The site on this target, a DUF7344 domain-containing protein from Haloarculaceae, poses a mixed chemical problem. Its helices and loops present aromatic and aliphatic side chains among acidic groups and arginines, so a binder must cover nonpolar surface without leaving buried polar groups unpaired. The starting design is a 64-residue minibinder. All structures and changes in binding described here come from computation, not experiment.

Target sequence: MSPASDGGSDTSLSREEMYSLLASRWRRYTLYCLFVYTTPVSLATVADTVAEFEHGVPAETIPDERLTVYMRLYHTHVPKLASAGVVDYDQSEDTLSPDTGLAQLEPYLRADALDDLDDHGSWPIER

Starting binder sequence: MSKYRIPKPGEELSEEELLETIEAIKESADKFGVKAGPESSFVLIAYEKDGEVVLRLYKRKKEQ

Co-folded model of the target and the binder:
């Protein structure tokens, strides 16, 4: 049985590819941004959001960390997601949008989100 | 408070509105998760209802 090209074959990810893409917390956070923001969304906005999810404080108060996140997204995570057909990166606008491969990851990302957001017992916030 | 209207995703909410939103979601959800630091500008909520996980992000108003 040879593989046949059908709708979505260029976006059909193997199980190993899916696990590899989902192995990075920052890649998962990036993809969550695509579920919750209107797209196209700027990479800077995504980086700010990821930095806040990671560090728990406003991104503007942690400029070195937000820059680190942005640079890692730009140089490593976005290229990996784009080459897998999961996101569409518009370099001239510096924006991200979903690409066709995201649909394959979506159920796993949504399931992972419950584990990634496991400080649910701390709300409302008590200091 | 079971009839509190859930705000549109991405809206900027006061602490009171966030609490009401979270309570409304927790009341109806099978599973619930929220990520927010004590001073973060965003609240990301994930919840499972009827076998589906929904993600929502809200902006957090910085108050007095």

Each step modifies the reference, the best design up to that point.

## Step 1: Positions 36, 37 and 40

Ala36→Leu, Gly37→Asp and Ser40→Gln together are predicted to weaken binding greatly. In the reference, this binder loop rests Ala36 on target Trp123 and skirts target Glu52 and Gly56. The variant has no reliable pose, so crowding by the larger side chains is only a possible cause.

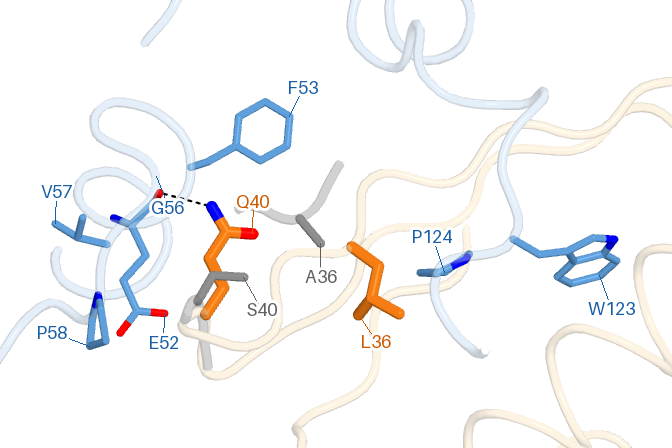
Ser40→Gln and Ala36→Leu near target Glu52, Gly56 and Trp123, with old side chains gray, new ones orange and target residues blue. The close-ups each come from a single predicted structure, whose polar contacts are dashed; the text goes by what most predictions agree on, which may be fewer bonds.

## Step 2: Position 35

Checked in silico, Lys35→Gln looks like an upgrade. The lysine, on the binder's first strand, lies against target Phe53 and Leu117. Glutamine keeps the Phe53 contact and adds hydrogen bonds to target Tyr29 and the Phe53 backbone, although binder Ala46 loses Leu117. A neutral amide probably suits this largely nonpolar spot because it pairs with the available polar groups without burying a charge. This variant becomes the reference.

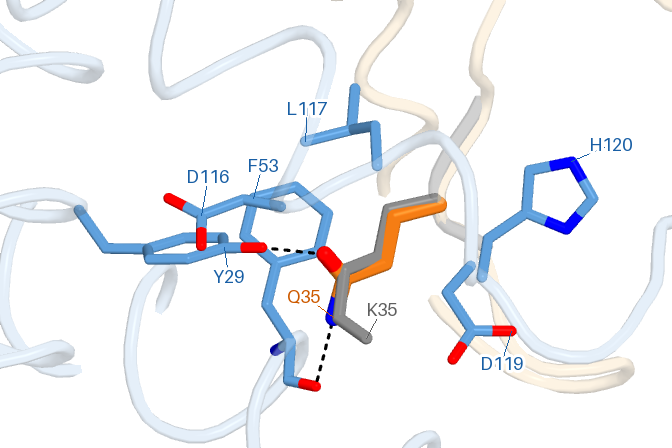
Lys35→Gln with target Tyr29, Phe53 and Leu117.

## Step 3: Positions 15, 32 and 46

After Glu15→Lys, Phe32→Asn and Ala46→Asp, the binder is expected to lose much of its affinity. The first two positions only graze the target, whereas Ala46, on the second strand, sits against target Ala113. Burying a carboxylate there may be costly, but no dependable complex emerges to support that explanation.

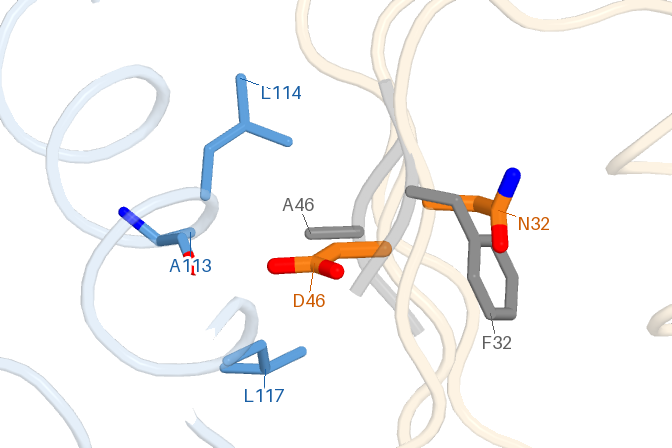
Ala46→Asp and Phe32→Asn with target Ala113, Leu114 and Leu117.

## Step 4: Positions 19, 39 and 44

Leu19→Glu, Glu39→Asn and Leu44→Phe give a predicted loss of affinity. Helix position 19 gives up target Ile125, while loop position 39 stays peripheral. On the second strand, Phe44 keeps target Phe53 and Leu117 and reaches Tyr32 and Val36, but both it and binder Gln35 stop packing against target Tyr29. The lost nonpolar contacts may outweigh the new ones.

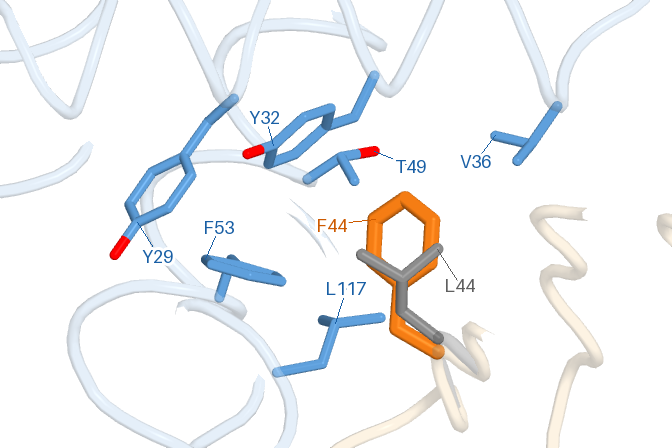
Leu44→Phe among target Tyr29, Tyr32, Val36 and Phe53.

## Step 5: Positions 15, 40, 42 and 45

Modelled against the target, Glu15→Gln, Ser40→Leu, Phe42→His and Ile45→Val leave affinity about unchanged. On the second strand, His42 stays against target Phe53 and turns packing with target Glu52 into a hydrogen bond. Positions 15 and 40 shed marginal contacts, and position 45 still brushes target Leu117. The reference stands.

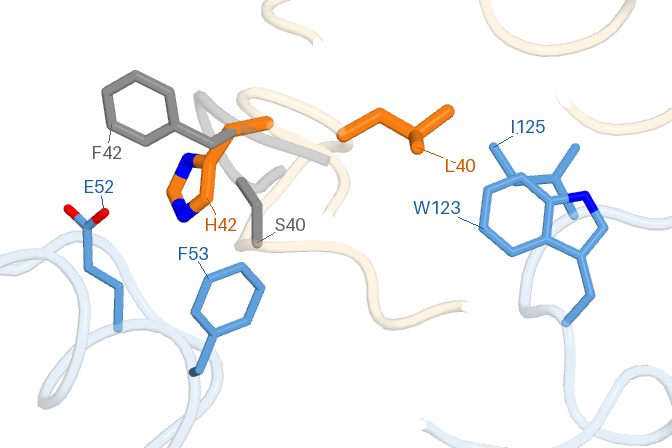
Ser40→Leu and Phe42→His with target Glu52 and Phe53.

## Step 6: Position 31

With Lys31→Phe in place, predicted binding is far worse. The first-strand lysine lies against target Leu114, and the variant cannot be placed reliably. A rigid ring may fit poorly where a flexible, charged chain is accommodated.

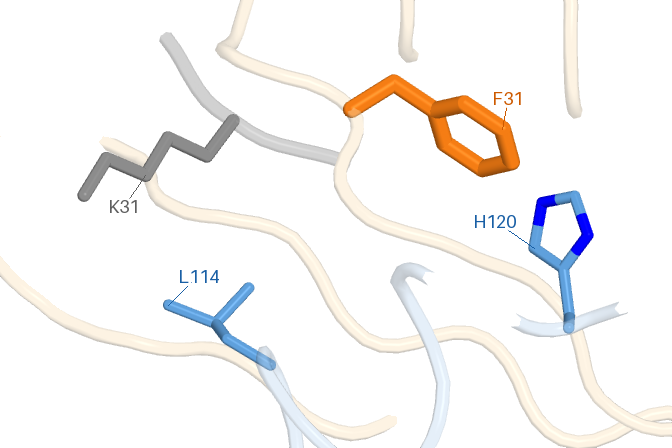
Lys31→Phe with target Leu114 and His120.

## Step 7: Position 41

Ser41→Pro is a large setback for predicted binding. The backbone of this loop serine hydrogen-bonds to target Glu52. Proline lacks the amide hydrogen for that bond, which may matter in this reference, though the variant gives no trustworthy pose to examine.

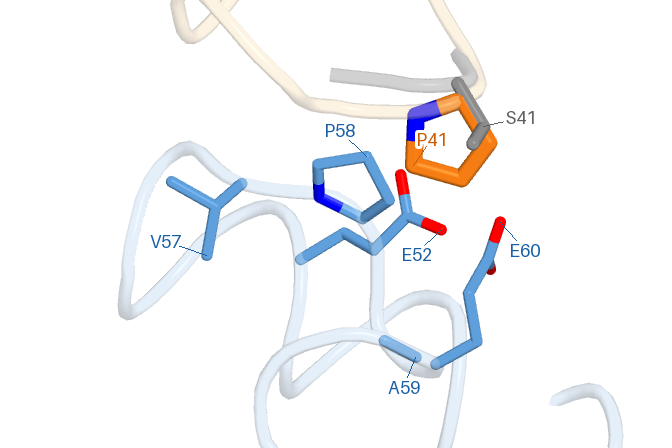
Ser41→Pro with target Glu52, Val57 and Pro58.

## Step 8: Positions 19, 22 and 34

In silico, Leu19→Tyr, Ile22→Val and Val34→Trp look neutral. Tyr19 keeps the contact with target Ile125, while positions 22 and 34 both leave target Trp123. The new tryptophan instead meets target Asp119, Gly121 and Ser122, perhaps offsetting that loss. None is carried forward.

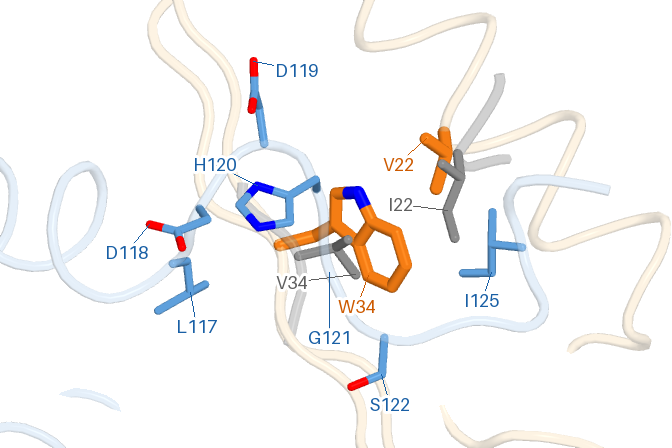
Val34→Trp and Ile22→Val with target Asp119, Gly121, Ser122 and Ile125.

## Step 9: Position 48

After Glu48→Asp, expected affinity falls far below that of the reference. The second-strand glutamate only brushes target Leu114, and aspartate keeps its charge, yet no credible complex results. The contacts do not explain this loss.

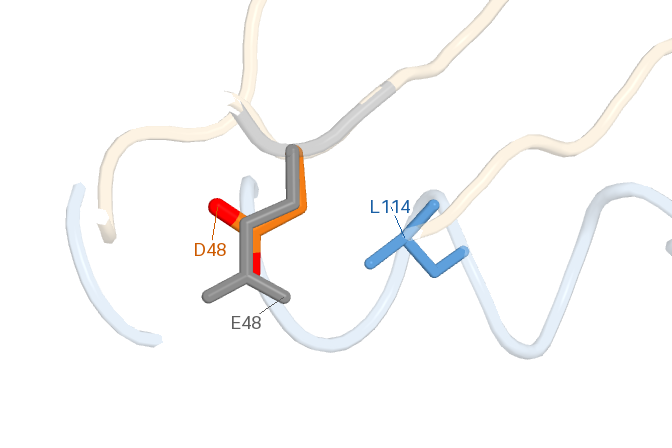
Glu48→Asp with target Leu114.

## Step 10: Positions 34, 36, 44 and 55

Val34→Ile, Ala36→Ser, Leu44→Trp and Leu55→Asn give a large predicted loss. In the reference, the first two touch target Trp123, Leu44 meets target Tyr29, Phe53 and Leu117, and Leu55 covers target Tyr32, Phe35 and Ala113. Added bulk or polarity could disrupt these nonpolar contacts, but the variant's pose is uncertain.

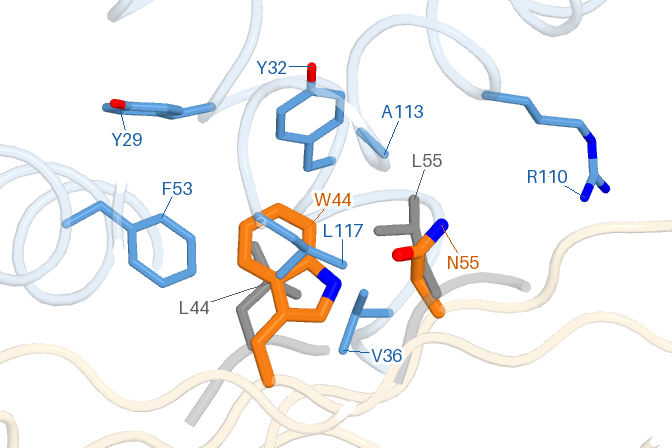
Leu44→Trp and Leu55→Asn with target Tyr32, Phe53, Ala113 and Leu117.

## Step 11: Positions 33, 44, 45 and 62

Modelled against the target, Gly33→Pro, Leu44→Phe, Ile45→Tyr and Lys62→Leu sharply reduce affinity, leaving no well-defined complex. Leucine cannot keep the salt bridge from binder Lys62 to target Glu60, and proline may distort the first strand. The two new rings also add bulk near target Leu117. Any of these could contribute.

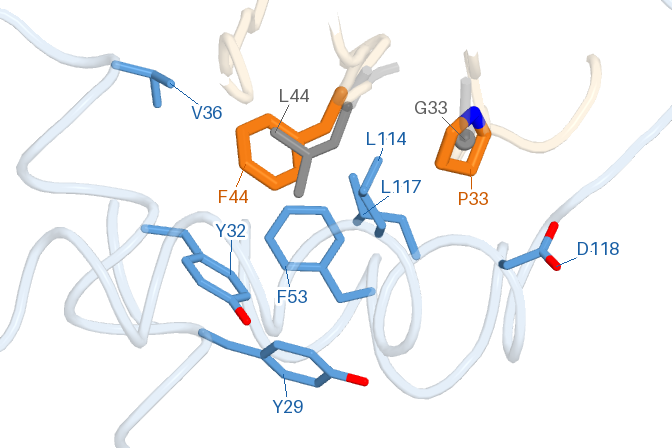
Leu44→Phe and Gly33→Pro with target Phe53, Leu117 and Asp118.

## Step 12: Position 42

With Phe42→Lys in place, the binder is predicted to engage the target better. Phenylalanine simply rests against target Glu52 and Phe53. Lysine keeps both contacts, reaches target Thr49, and binds Glu52 through a salt bridge and a hydrogen bond from its own backbone. Its methylenes probably stand in for the ring while its amine complements the acid. This variant becomes the reference.

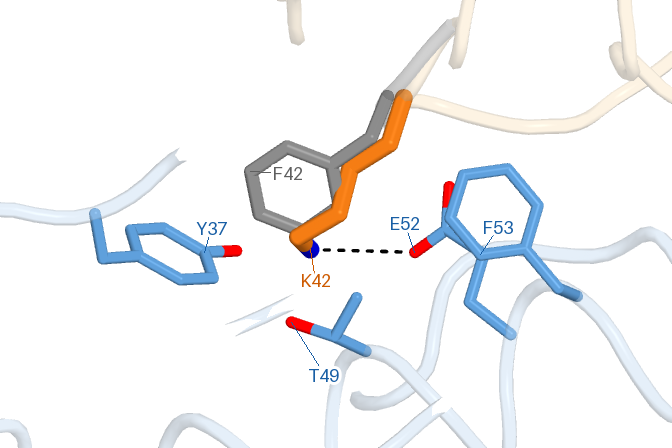
Phe42→Lys with target Thr49, Glu52 and Phe53.

## Step 13: Positions 33, 41, 44 and 47

Gly33→Ala, Ser41→Pro, Leu44→Met and Tyr47→Phe together are a win for predicted binding, and all four enter the reference. Ala33 settles against target Leu114 and Leu117, which glycine only grazes. Flexible Met44 adds target Tyr32 to Phe53 and Leu117, while position 47 stays marginal.

Pro41 trades hydrogen bonds to target Glu52 for packing, and binder Lys42 loses its backbone bond to that residue and its contact with target Thr49. Meanwhile, binder Glu39 and Ser40 engage target Gly56, the former through a backbone hydrogen bond. Proline's effect thus appears to depend on context: Lys42 or the accompanying replacements may supply support that is absent in step 7.

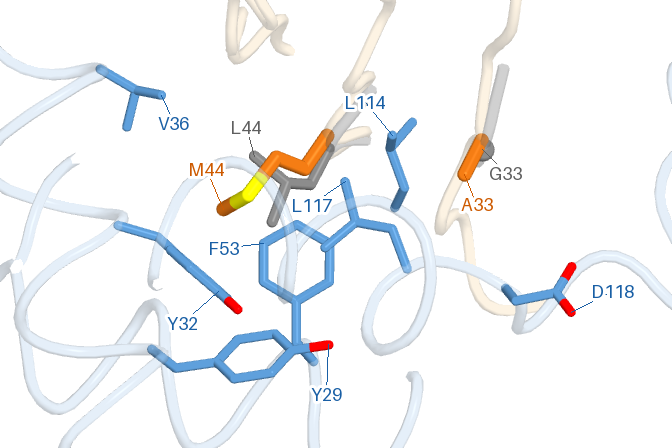
Leu44→Met and Gly33→Ala with target Tyr32, Phe53, Leu114 and Leu117.

## Step 14: Position 9

Checked in silico, Pro9→Leu makes little difference. The loop proline has no persistent target contact, whereas leucine reaches target Val36. That added contact apparently contributes little, and the reference stands.

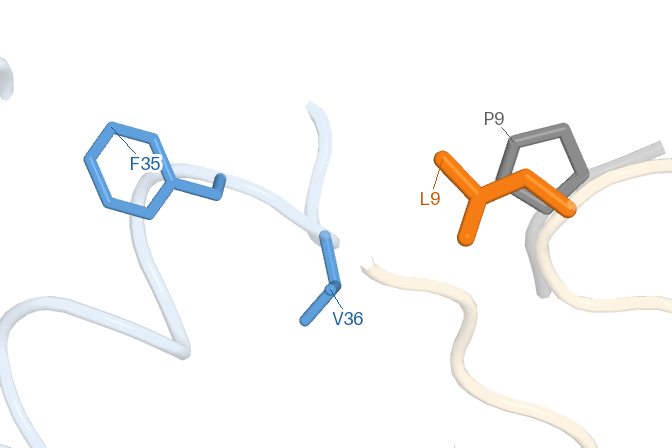
Pro9→Leu with target Phe35 and Val36.

## Step 15: Positions 21, 37 and 54

After Thr21→Ala, Gly37→Ala and Val54→Asp, the binder is expected to gain affinity, and it becomes the reference. Ala37 makes fuller contact with target Gly56, although binder Glu39 loses its backbone bond there. Position 21 remains off the interface, position 54 still grazes target Arg110, and binder Leu55 gains target Phe35. Closer packing may explain the gain, but no single replacement can be credited.

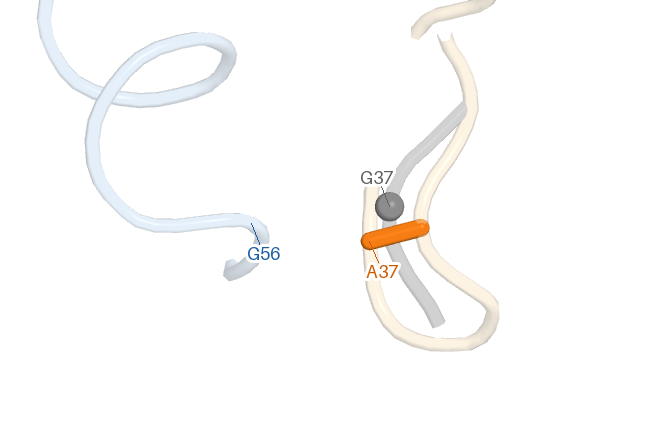
Gly37→Ala with target Gly56.

## Step 16: Position 53

Val53→Tyr gives a large predicted loss of affinity. On the third strand, tyrosine keeps valine's backbone hydrogen bond to target Arg110 and its packing against Arg110 and Leu114, and adds target Ala111. These contacts leave the loss unexplained.

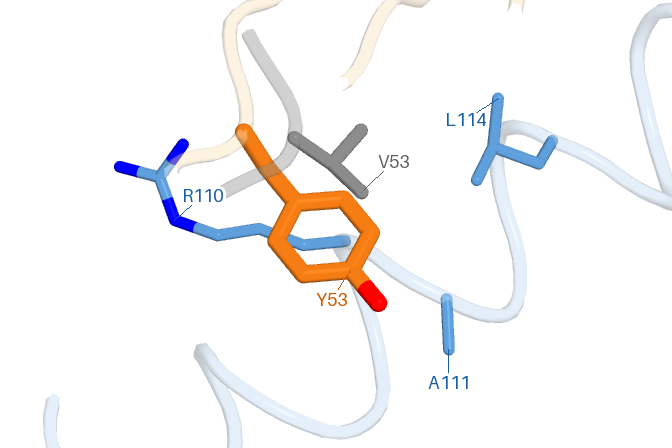
Val53→Tyr with target Arg110, Ala111 and Leu114.

## Step 17: Positions 15, 18 and 53

Modelled against the target, Glu15→Gly, Leu18→Met and Val53→Phe leave affinity about the same. Position 15 loses a faint contact with target Trp123, against which Met18 packs as leucine does. Binder Phe53 still touches target Arg110 but loses the hydrogen bond and target Leu114. Ring size alone therefore seems insufficient to explain step 16. The reference stands.

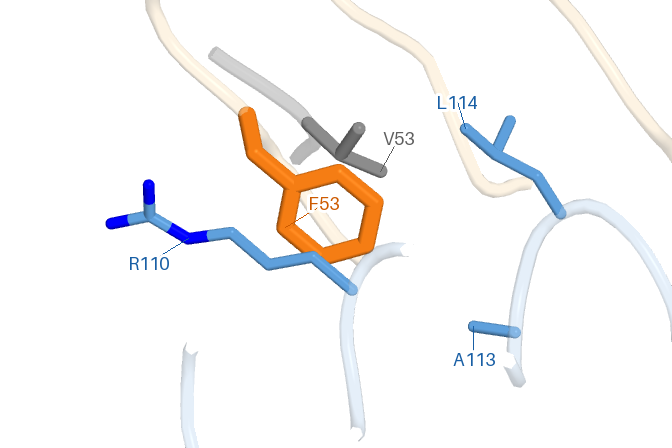
Val53→Phe with target Arg110, Ala113 and Leu114.

## The resulting interface

The best design is that of step 15, which also carries the replacements from steps 2, 12 and 13. It is predicted to bind far better than the starting design, with a confidently modelled interface.

Final binder sequence: MSKYRIPKPGEELSEEELLEAIEAIKESADKFAVQAAPESPKVMIAFEKDGEVDLRLYKRKKEQ

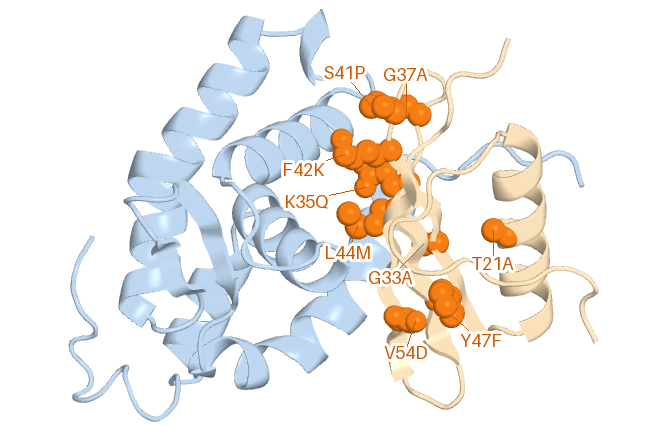
The whole final complex, with the target pale blue, the binder pale orange and side chains that differ from the start as orange spheres.

The predictions favor a nonpolar sheet face with two well-placed polar side chains, each supported by a single replacement. Binder position 35 favors a neutral amide that bonds to target Tyr29 and the Phe53 backbone, and position 42 a long cationic chain that pairs with target Glu52. Around them, binder Met44, Leu55 and Leu57 cover the patch around target Tyr32, Val36 and Phe53, while Leu18, Leu19, Ile22 and Ala36 gather on target Trp123. Alanines at 33, 37 and 46 fit where the two chains approach closely, and binder Val53 holds target Arg110 and Leu114.

The predictions disfavor phenylalanine at 31, aspartate at 48 and tyrosine at 53. Less certainly, since these occur only in combinations, they also disfavor aromatic rings at 44 and polar groups at 46 or 55. Proline at 41 appears acceptable only with suitable neighbors.